The site on this target, a DUF3455 domain-containing protein from an unclassified Mycoavidus, asks a binder to cover exposed isoleucines and a tryptophan while accommodating the charged side chains around them. Most of these residues lie on strands, and the binder that must fit against them is a helical minibinder of 68 residues.

Target sequence: MKKQFVFLFYALLTATTLFSFTGKSIAADPTPIALPKDLPADLKLPDNEIVFLKLHAEGMQNYICREGQGWIFTEPVATLYDDKKVAVGRHSIGPSWVSTVDDSWAIGQAVKSFEPKNKNNIPWRLFTAKDHRGIGVFSDVTSILQVKTQGGKVPSSKPCSTVYHFNRTFPAQYKATYYFSKRKLD

Starting binder: MKPDVEIIEVLIDDLREEHADDPEAQEQLDQFAAELAELDAASGPDLGARFDRYKKRFAHLFGELTQQ

Here is the predicted structure of the unmutated complex.
């Protein structure tokens, strides 16, 4: 038996096959958050989206009295609370939603509306997210639902008709629930 | 105030695009943007009150920027 077979056998046994594990990280969608059973059909989210966040807004819808225009809406000023009542964000001009935890934000554009039976309540709305900034909770938002609105309108008893009223502001207290959705993975 | 300034700047860009063929609107938006930049560069204890006066002065633009 030739000594060459033993040498080739040792050379082949010392050639380690390196197996690289290229694990693909497969991200999974979060467990969906249930929408209210009384959500109007006109406010349905797109089928390719999943609700991943629910926040509670408490604050004001702000107005100013203008000669010849009456009470004009200017902006919301609200704190966003999680289900544990922790302040986690702000809702303001744009309309915008800003995380105070990670500084990410989204700007919405209203695309559907539903008028509540109680005329003292601002509309329920479906927004599409038209802009985002920052890495965080709002980075991937595609739709925002404004529902369960309470207040946010100027009472009919508040006049806006004389020089004594012009340029006065009115902070109309409101509450709402916001649901945030993103595109489904896969 | 940095997120608020960033957001208003984005919305000004949207309004410029929407009103691209309206030179009078562009002049109003230039003034709105210039006064925002002055507020962003400012400091001091009265800054909140100055921002409130800015909002009152441009209330029609603030109302246009935000769907309630």

At the start, binder helix 1 lies across target I93, W105 and I107, with salt bridges to target R90 and K130. Helix 3 also meets target I93 and extends over I64, T74 and E75. All structures and effects here are computed predictions, not measurements, and real binding may differ.

## Step 1: E6Q, I7L and K55R

In helix 1, E6 hydrogen bonds to target W105, and I7 rests on target S96, W105 and I107. In helix 3, K55 pairs with target E75. There is reason to expect that E6Q, I7L and K55R together make binding much weaker.

L7 and R55 keep their partners, but Q6 leaves the tryptophan, and binder D4 loses its salt bridge to target R90. Helix 1 may be less well seated, and the starting design remains the running best.

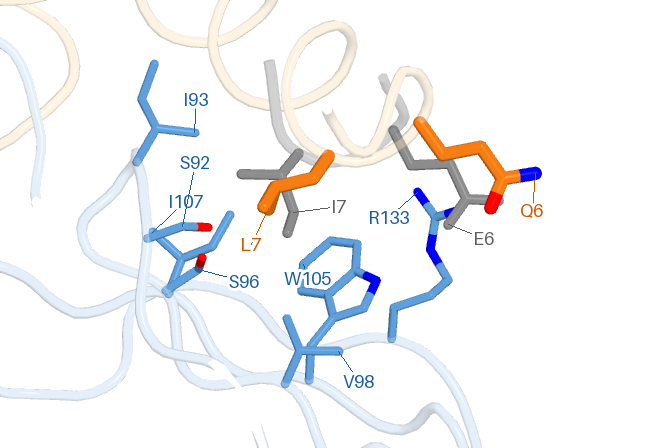
I7L and E6Q near target W105, I107 and R133, with old side chains gray, new ones orange and target residues blue. The close-ups each come from a single predicted structure, whose polar contacts are dashed; a bond that most other predictions lack is treated as absent in the text.

## Step 2: I7L, K56D and A59E

I7L now comes with two helix 3 mutations. K56 contacts target I64 and R66, while A59 only grazes that area. The I7L, K56D and A59E form is predicted to grip the target far less tightly.

The pose shifts, D56 holds no lasting contact, and E59 lands beside target E75. Repulsion between the two carboxylates is a plausible cause, though the other mutations may contribute.

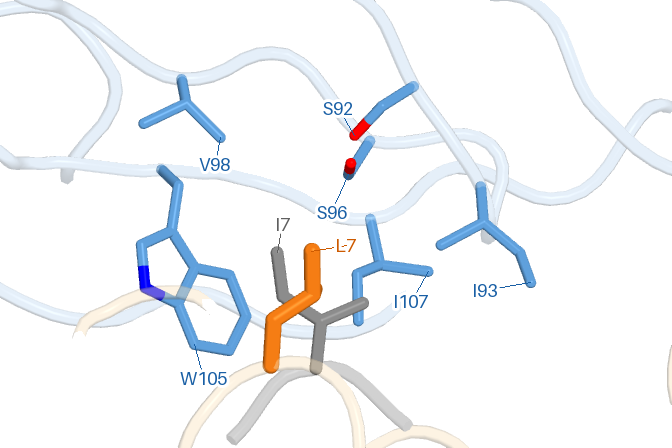
I7L beside target S96, W105 and I107.

## Step 3: E6S and L11D

Both positions are in helix 1, where E6 bonds to target W105 and L11 covers target I93, G94 and I107. When E6S and L11D are introduced into the running best, predicted binding is greatly weakened.

The binder cannot be placed reliably, so there are no new contacts to read. Burying an aspartate against two isoleucines would probably be costly, since it must shed water without gaining a partner.

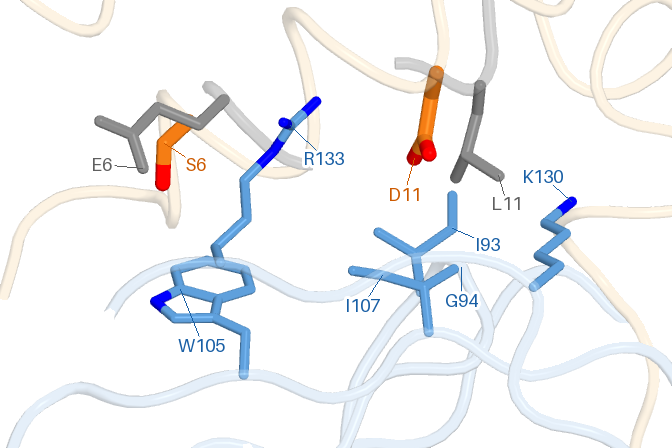
L11D and E6S with target I93, G94, W105 and I107.

## Step 4: L11Y, R57D and Q67E

L11 sits on target I93 and I107, while in helix 3 R57 brushes target R66 and Q67 bonds to the backbone of target A110. In summary, L11Y, R57D and Q67E are a large predicted setback.

E67 keeps the backbone bond, but Y11 and D57 find no steady partner, and binder K56 loses its contacts. Tyrosine may be too bulky for the leucine's place.

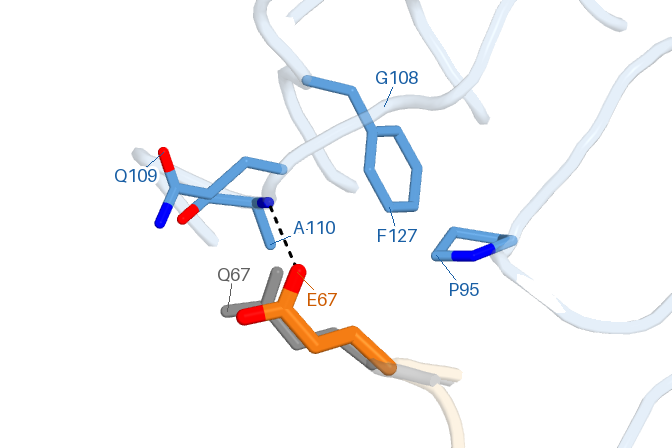
Q67E beside target Q109 and A110.

## Step 5: A59I and T66V

In helix 3, A59 scarcely reaches the target, whereas T66 contacts target F73, P76 and I93 through P95, bonding to the G94 backbone. There is reason to expect that A59I with T66V makes binding stronger, and both are carried forward.

The pose shifts. I59 lies against target T74, E75 and I93, while V66 has no steady contact. Binder F58 reaches target I93 and binder E64 pairs with target R66, as binder K55 and K56 give up contacts. The gain may come from this reseating of helix 3.

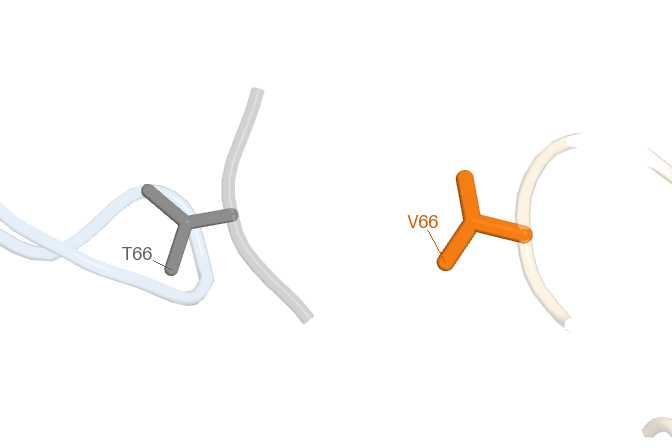
T66V, with the old binder laid onto the new pose and no target residue near enough to draw.

## Step 6: H60N and F62Y

In the new pose, helix 3 sets H60 against target I64 and F62 against target I93 and G94. The H60N and F62Y form is expected to grip about as tightly as the running best, and is not kept.

Y62 adds a hydrogen bond to the backbone of target G94, while N60 makes only glancing contact. A gain and a loss may cancel.

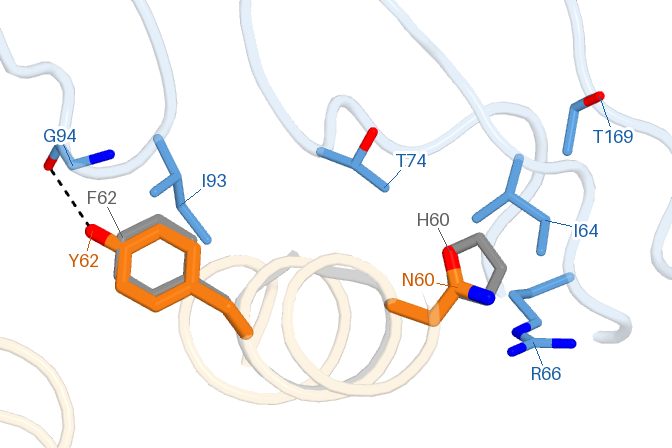
F62Y and H60N near target I64, I93 and G94.

## Step 7: E6D, F62V and Q67V

E6 bonds to target W105, F62 covers target I93 and G94, and Q67 now leans on target I72. With E6D, F62V and Q67V in the running best, modelled binding is much weakened.

D6 trades its hydrogen bond for a salt bridge to target R133, and V67 meets target Q69. V62 loses the ring's contacts, and binder E64 parts from target R66. Valine is probably too short to stand in for the ring.

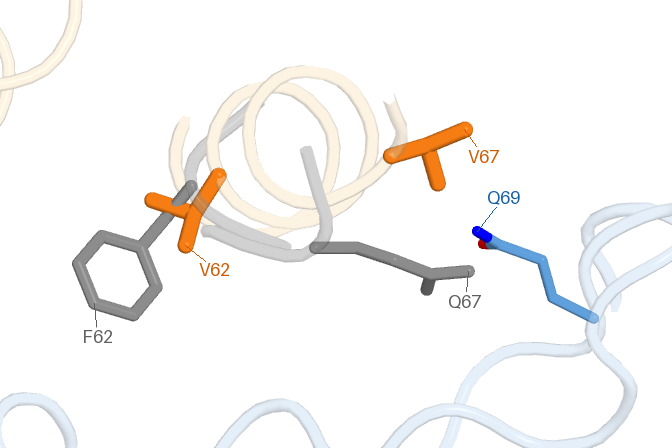
Q67V and F62V with target Q69, the old binder laid onto the new pose.

## Step 8: H60T and F62T

Threonine replaces two rings, H60 on target I64 and F62 on target I93 and G94. The predicted verdict on H60T with F62T is a setback.

T60 only skims target R66, T62 has no stable contact, and binder E64 again loses its salt bridge. As in step 7, a small side chain at 62 seems unable to cover the patch.

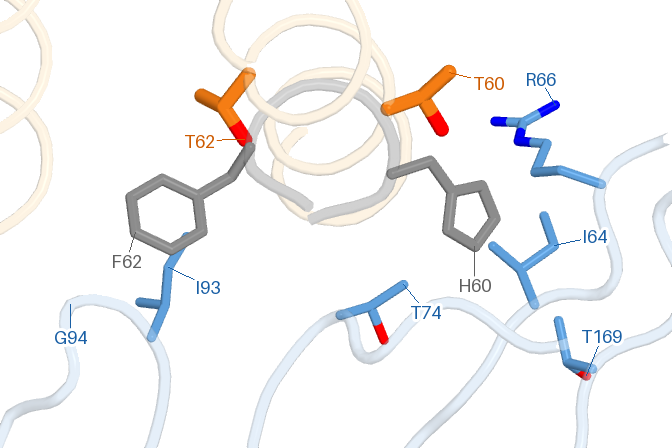
H60T and F62T near target I64, R66, I93 and G94.

## Step 9: E6D, E18V and Q67E

E6 contacts target W105 and Q67 contacts target I72, while E18 in helix 1 has no steady partner. There is reason to expect that E6D, E18V and Q67E make binding weaker.

D6 touches the tryptophan without a hydrogen bond, V18 stays free, and E67 moves to target Q109 and A110. Binder H60 gains a bond to target R66 as binder E64 loses its own. The lost polar contacts may outweigh the additions.

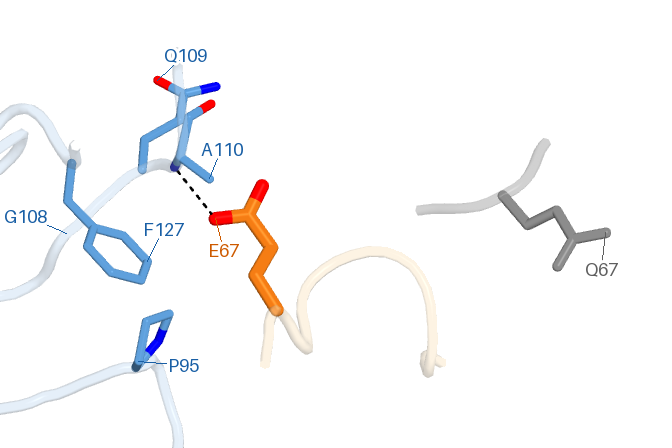
Q67E near target Q109 and A110, with the old binder laid onto the new pose.

## Step 10: H19F, I59A and F62Y

H19 in helix 1 makes no lasting contact, I59 meets target T74, E75 and I93, and F62 covers target I93 and G94. The H19F, I59A and F62Y form is predicted to grip more tightly and becomes the running best.

Y62 again bonds to the backbone of target G94, this time with binder H60 retained. The restored A59 touches target E75, and F19 stays off the interface. The tyrosine's bond is an appealing explanation, but no variant isolates it.

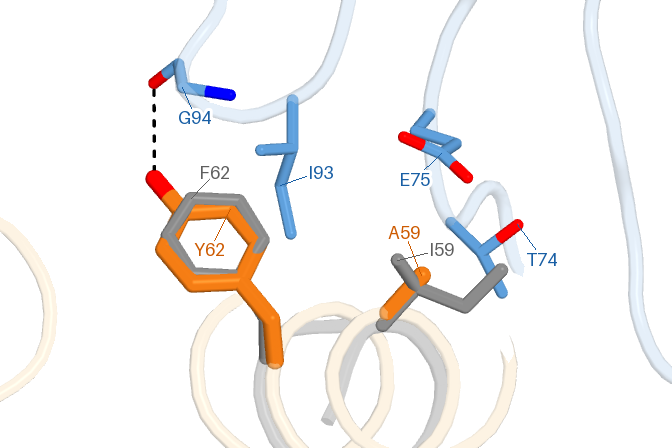
I59A and F62Y against target T74, E75, I93 and G94.

## Step 11: I7T, Y62G and E64T

I7 rests on target S96, W105 and I107, Y62 on target I93 and G94, and E64 pairs with target R66. When I7T, Y62G and E64T enter the running best, computed binding falls sharply.

The binder takes a different pose. T7 retains only target I107, G62 has no steady contact, and T64 just reaches target Q69. Stripping nonpolar surface from both helices, along with a salt bridge, probably undermines the fit.

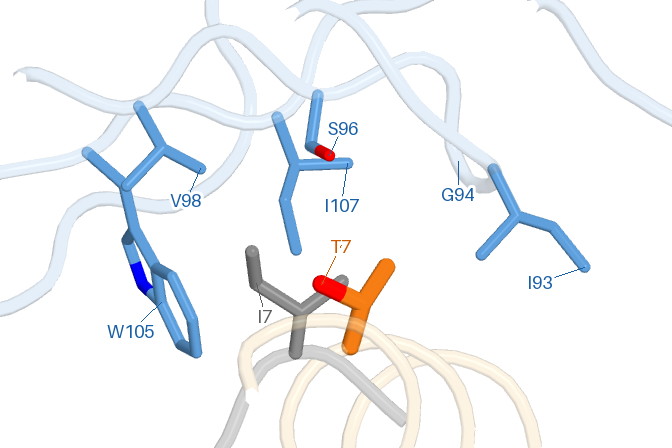
I7T near target S96, W105 and I107.

## Step 12: L11F and Q67H

L11 contacts target I93, G94 and I107, and Q67 rests on target I72. Taken together, L11F and Q67H are a large predicted setback.

H67 keeps its partner and adds a backbone hydrogen bond with target Q69. F11 loses target I107, however, and binder Y62 loses its hold on target G94. The larger ring at 11 may crowd the tyrosine, which shares its patch.

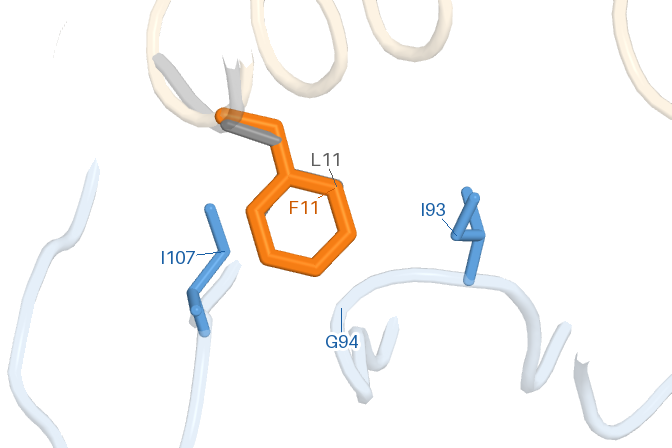
L11F beside target I93, G94 and I107.

## Step 13: D4N and Q67H

D4, early in helix 1, forms a salt bridge with target R90, and Q67 touches target I72. There is reason to expect that D4N with Q67H makes binding neither stronger nor weaker, and the running best stands.

N4 only brushes target S92, while H67 contacts target F73 and bonds to its backbone. The salt bridge seems dispensable, unless the new bond compensates. Tolerance of Q67H here points to L11F as the likelier problem in step 12.

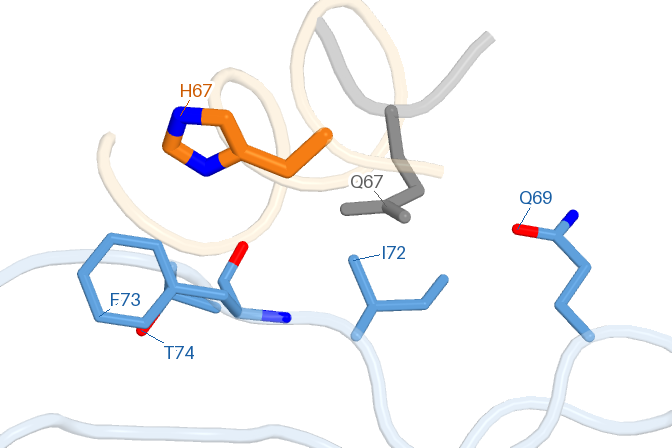
Q67H near target I72 and F73.

## Step 14: I7V, A59Q and Q67Y

I7 sits on target S96, W105 and I107, A59 on target E75, and Q67 on target I72. The I7V, A59Q and Q67Y form is expected to grip less tightly.

V7 keeps all three partners, Q59 meets target T74 and E75, and Y67 meets target F73 and T74. These contacts do not explain the decline.

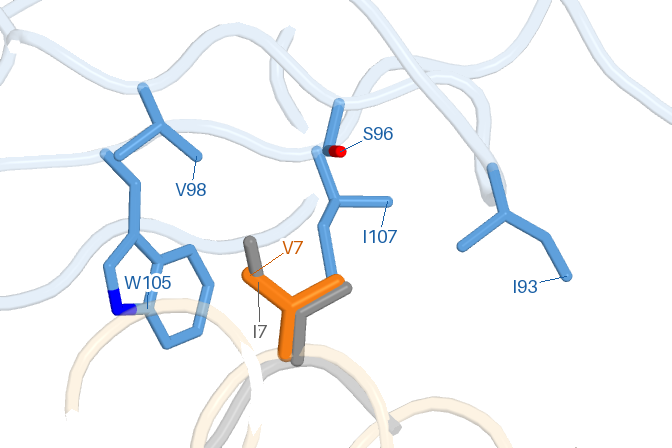
I7V against target S96, W105 and I107.

## Step 15: I7L, D14E and G63N

In helix 1, I7 lies by target W105 and D14 pairs with target K130. G63 in helix 3 skims target I72 through T74. Introducing I7L, D14E and G63N greatly weakens predicted binding.

L7 keeps its partners, and N63 bonds to the backbone of target T74. E14 retains the salt bridge but approaches target D131, which may repel it. All three variants containing I7L fare far worse, so leucine's shape is also suspect, though never tested alone.

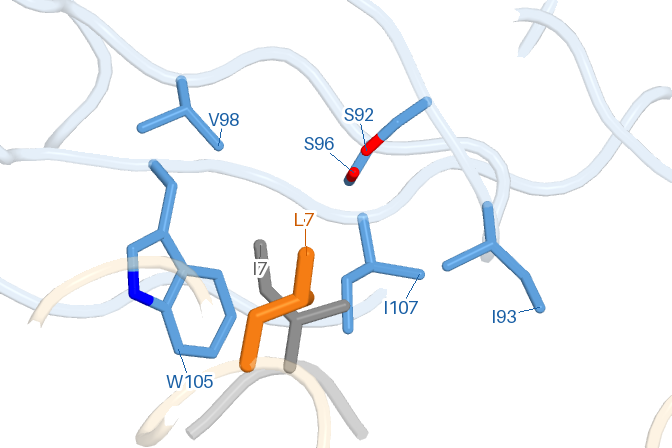
I7L among target S96, V98, W105 and I107.

## Step 16: E6I, F58L and A59H

E6 bonds to target W105, while in helix 3 F58 touches target I93 and A59 touches target E75. In sum, E6I, F58L and A59H are a large predicted setback.

No dependable pose emerges, so the cause is uncertain. Isoleucine cannot make the glutamate's hydrogen bond, and removing the ring at 58 may add to the cost.

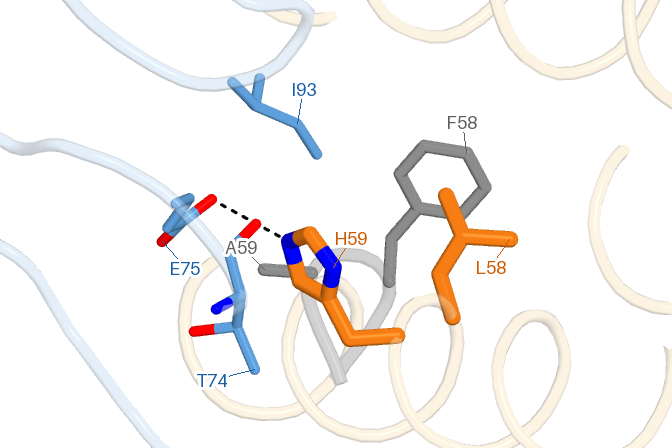
A59H and F58L with target T74, E75 and I93.

## The resulting design and what the target favors

The overall best is the step 10 design, which differs from the start by H19F, F62Y and T66V. It is predicted to bind far better than the starting binder, with a confidently modelled interface.

Final binder: MKPDVEIIEVLIDDLREEFADDPEAQEQLDQFAAELAELDAASGPDLGARFDRYKKRFAHLYGELVQQ

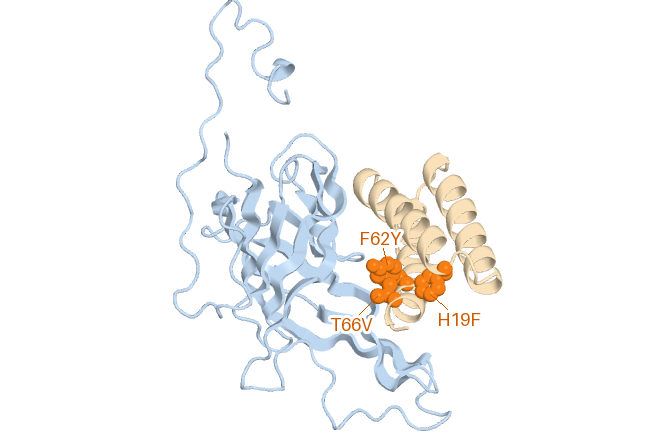
The whole final complex, with the target pale blue, the binder pale orange and side chains that differ from the start as orange spheres.

The predictions favor a nonpolar center shared between two helices, although every preference is inferred from combined mutations. Helix 1 does best with isoleucine at 7 and leucine at 11, covering target I93, W105 and I107. Helix 3 does best with aromatic rings at 58 and 62 on target I93, with tyrosine at 62 also bonding to the target G94 backbone. Valine at 66 accompanies this pose without steady contact of its own.

Around that center, the predictions favor keeping binder E6 on target W105, D14 on target K130, H60 on target I64 and E64 on target R66, while alanine suffices at 59. Binder positions 4 and 67 appear to allow some variation. The predictions argue against a charged or aromatic residue at 11, a small one at 62, an acid at 59 beside target E75, and even conservative replacements at 6 or 7.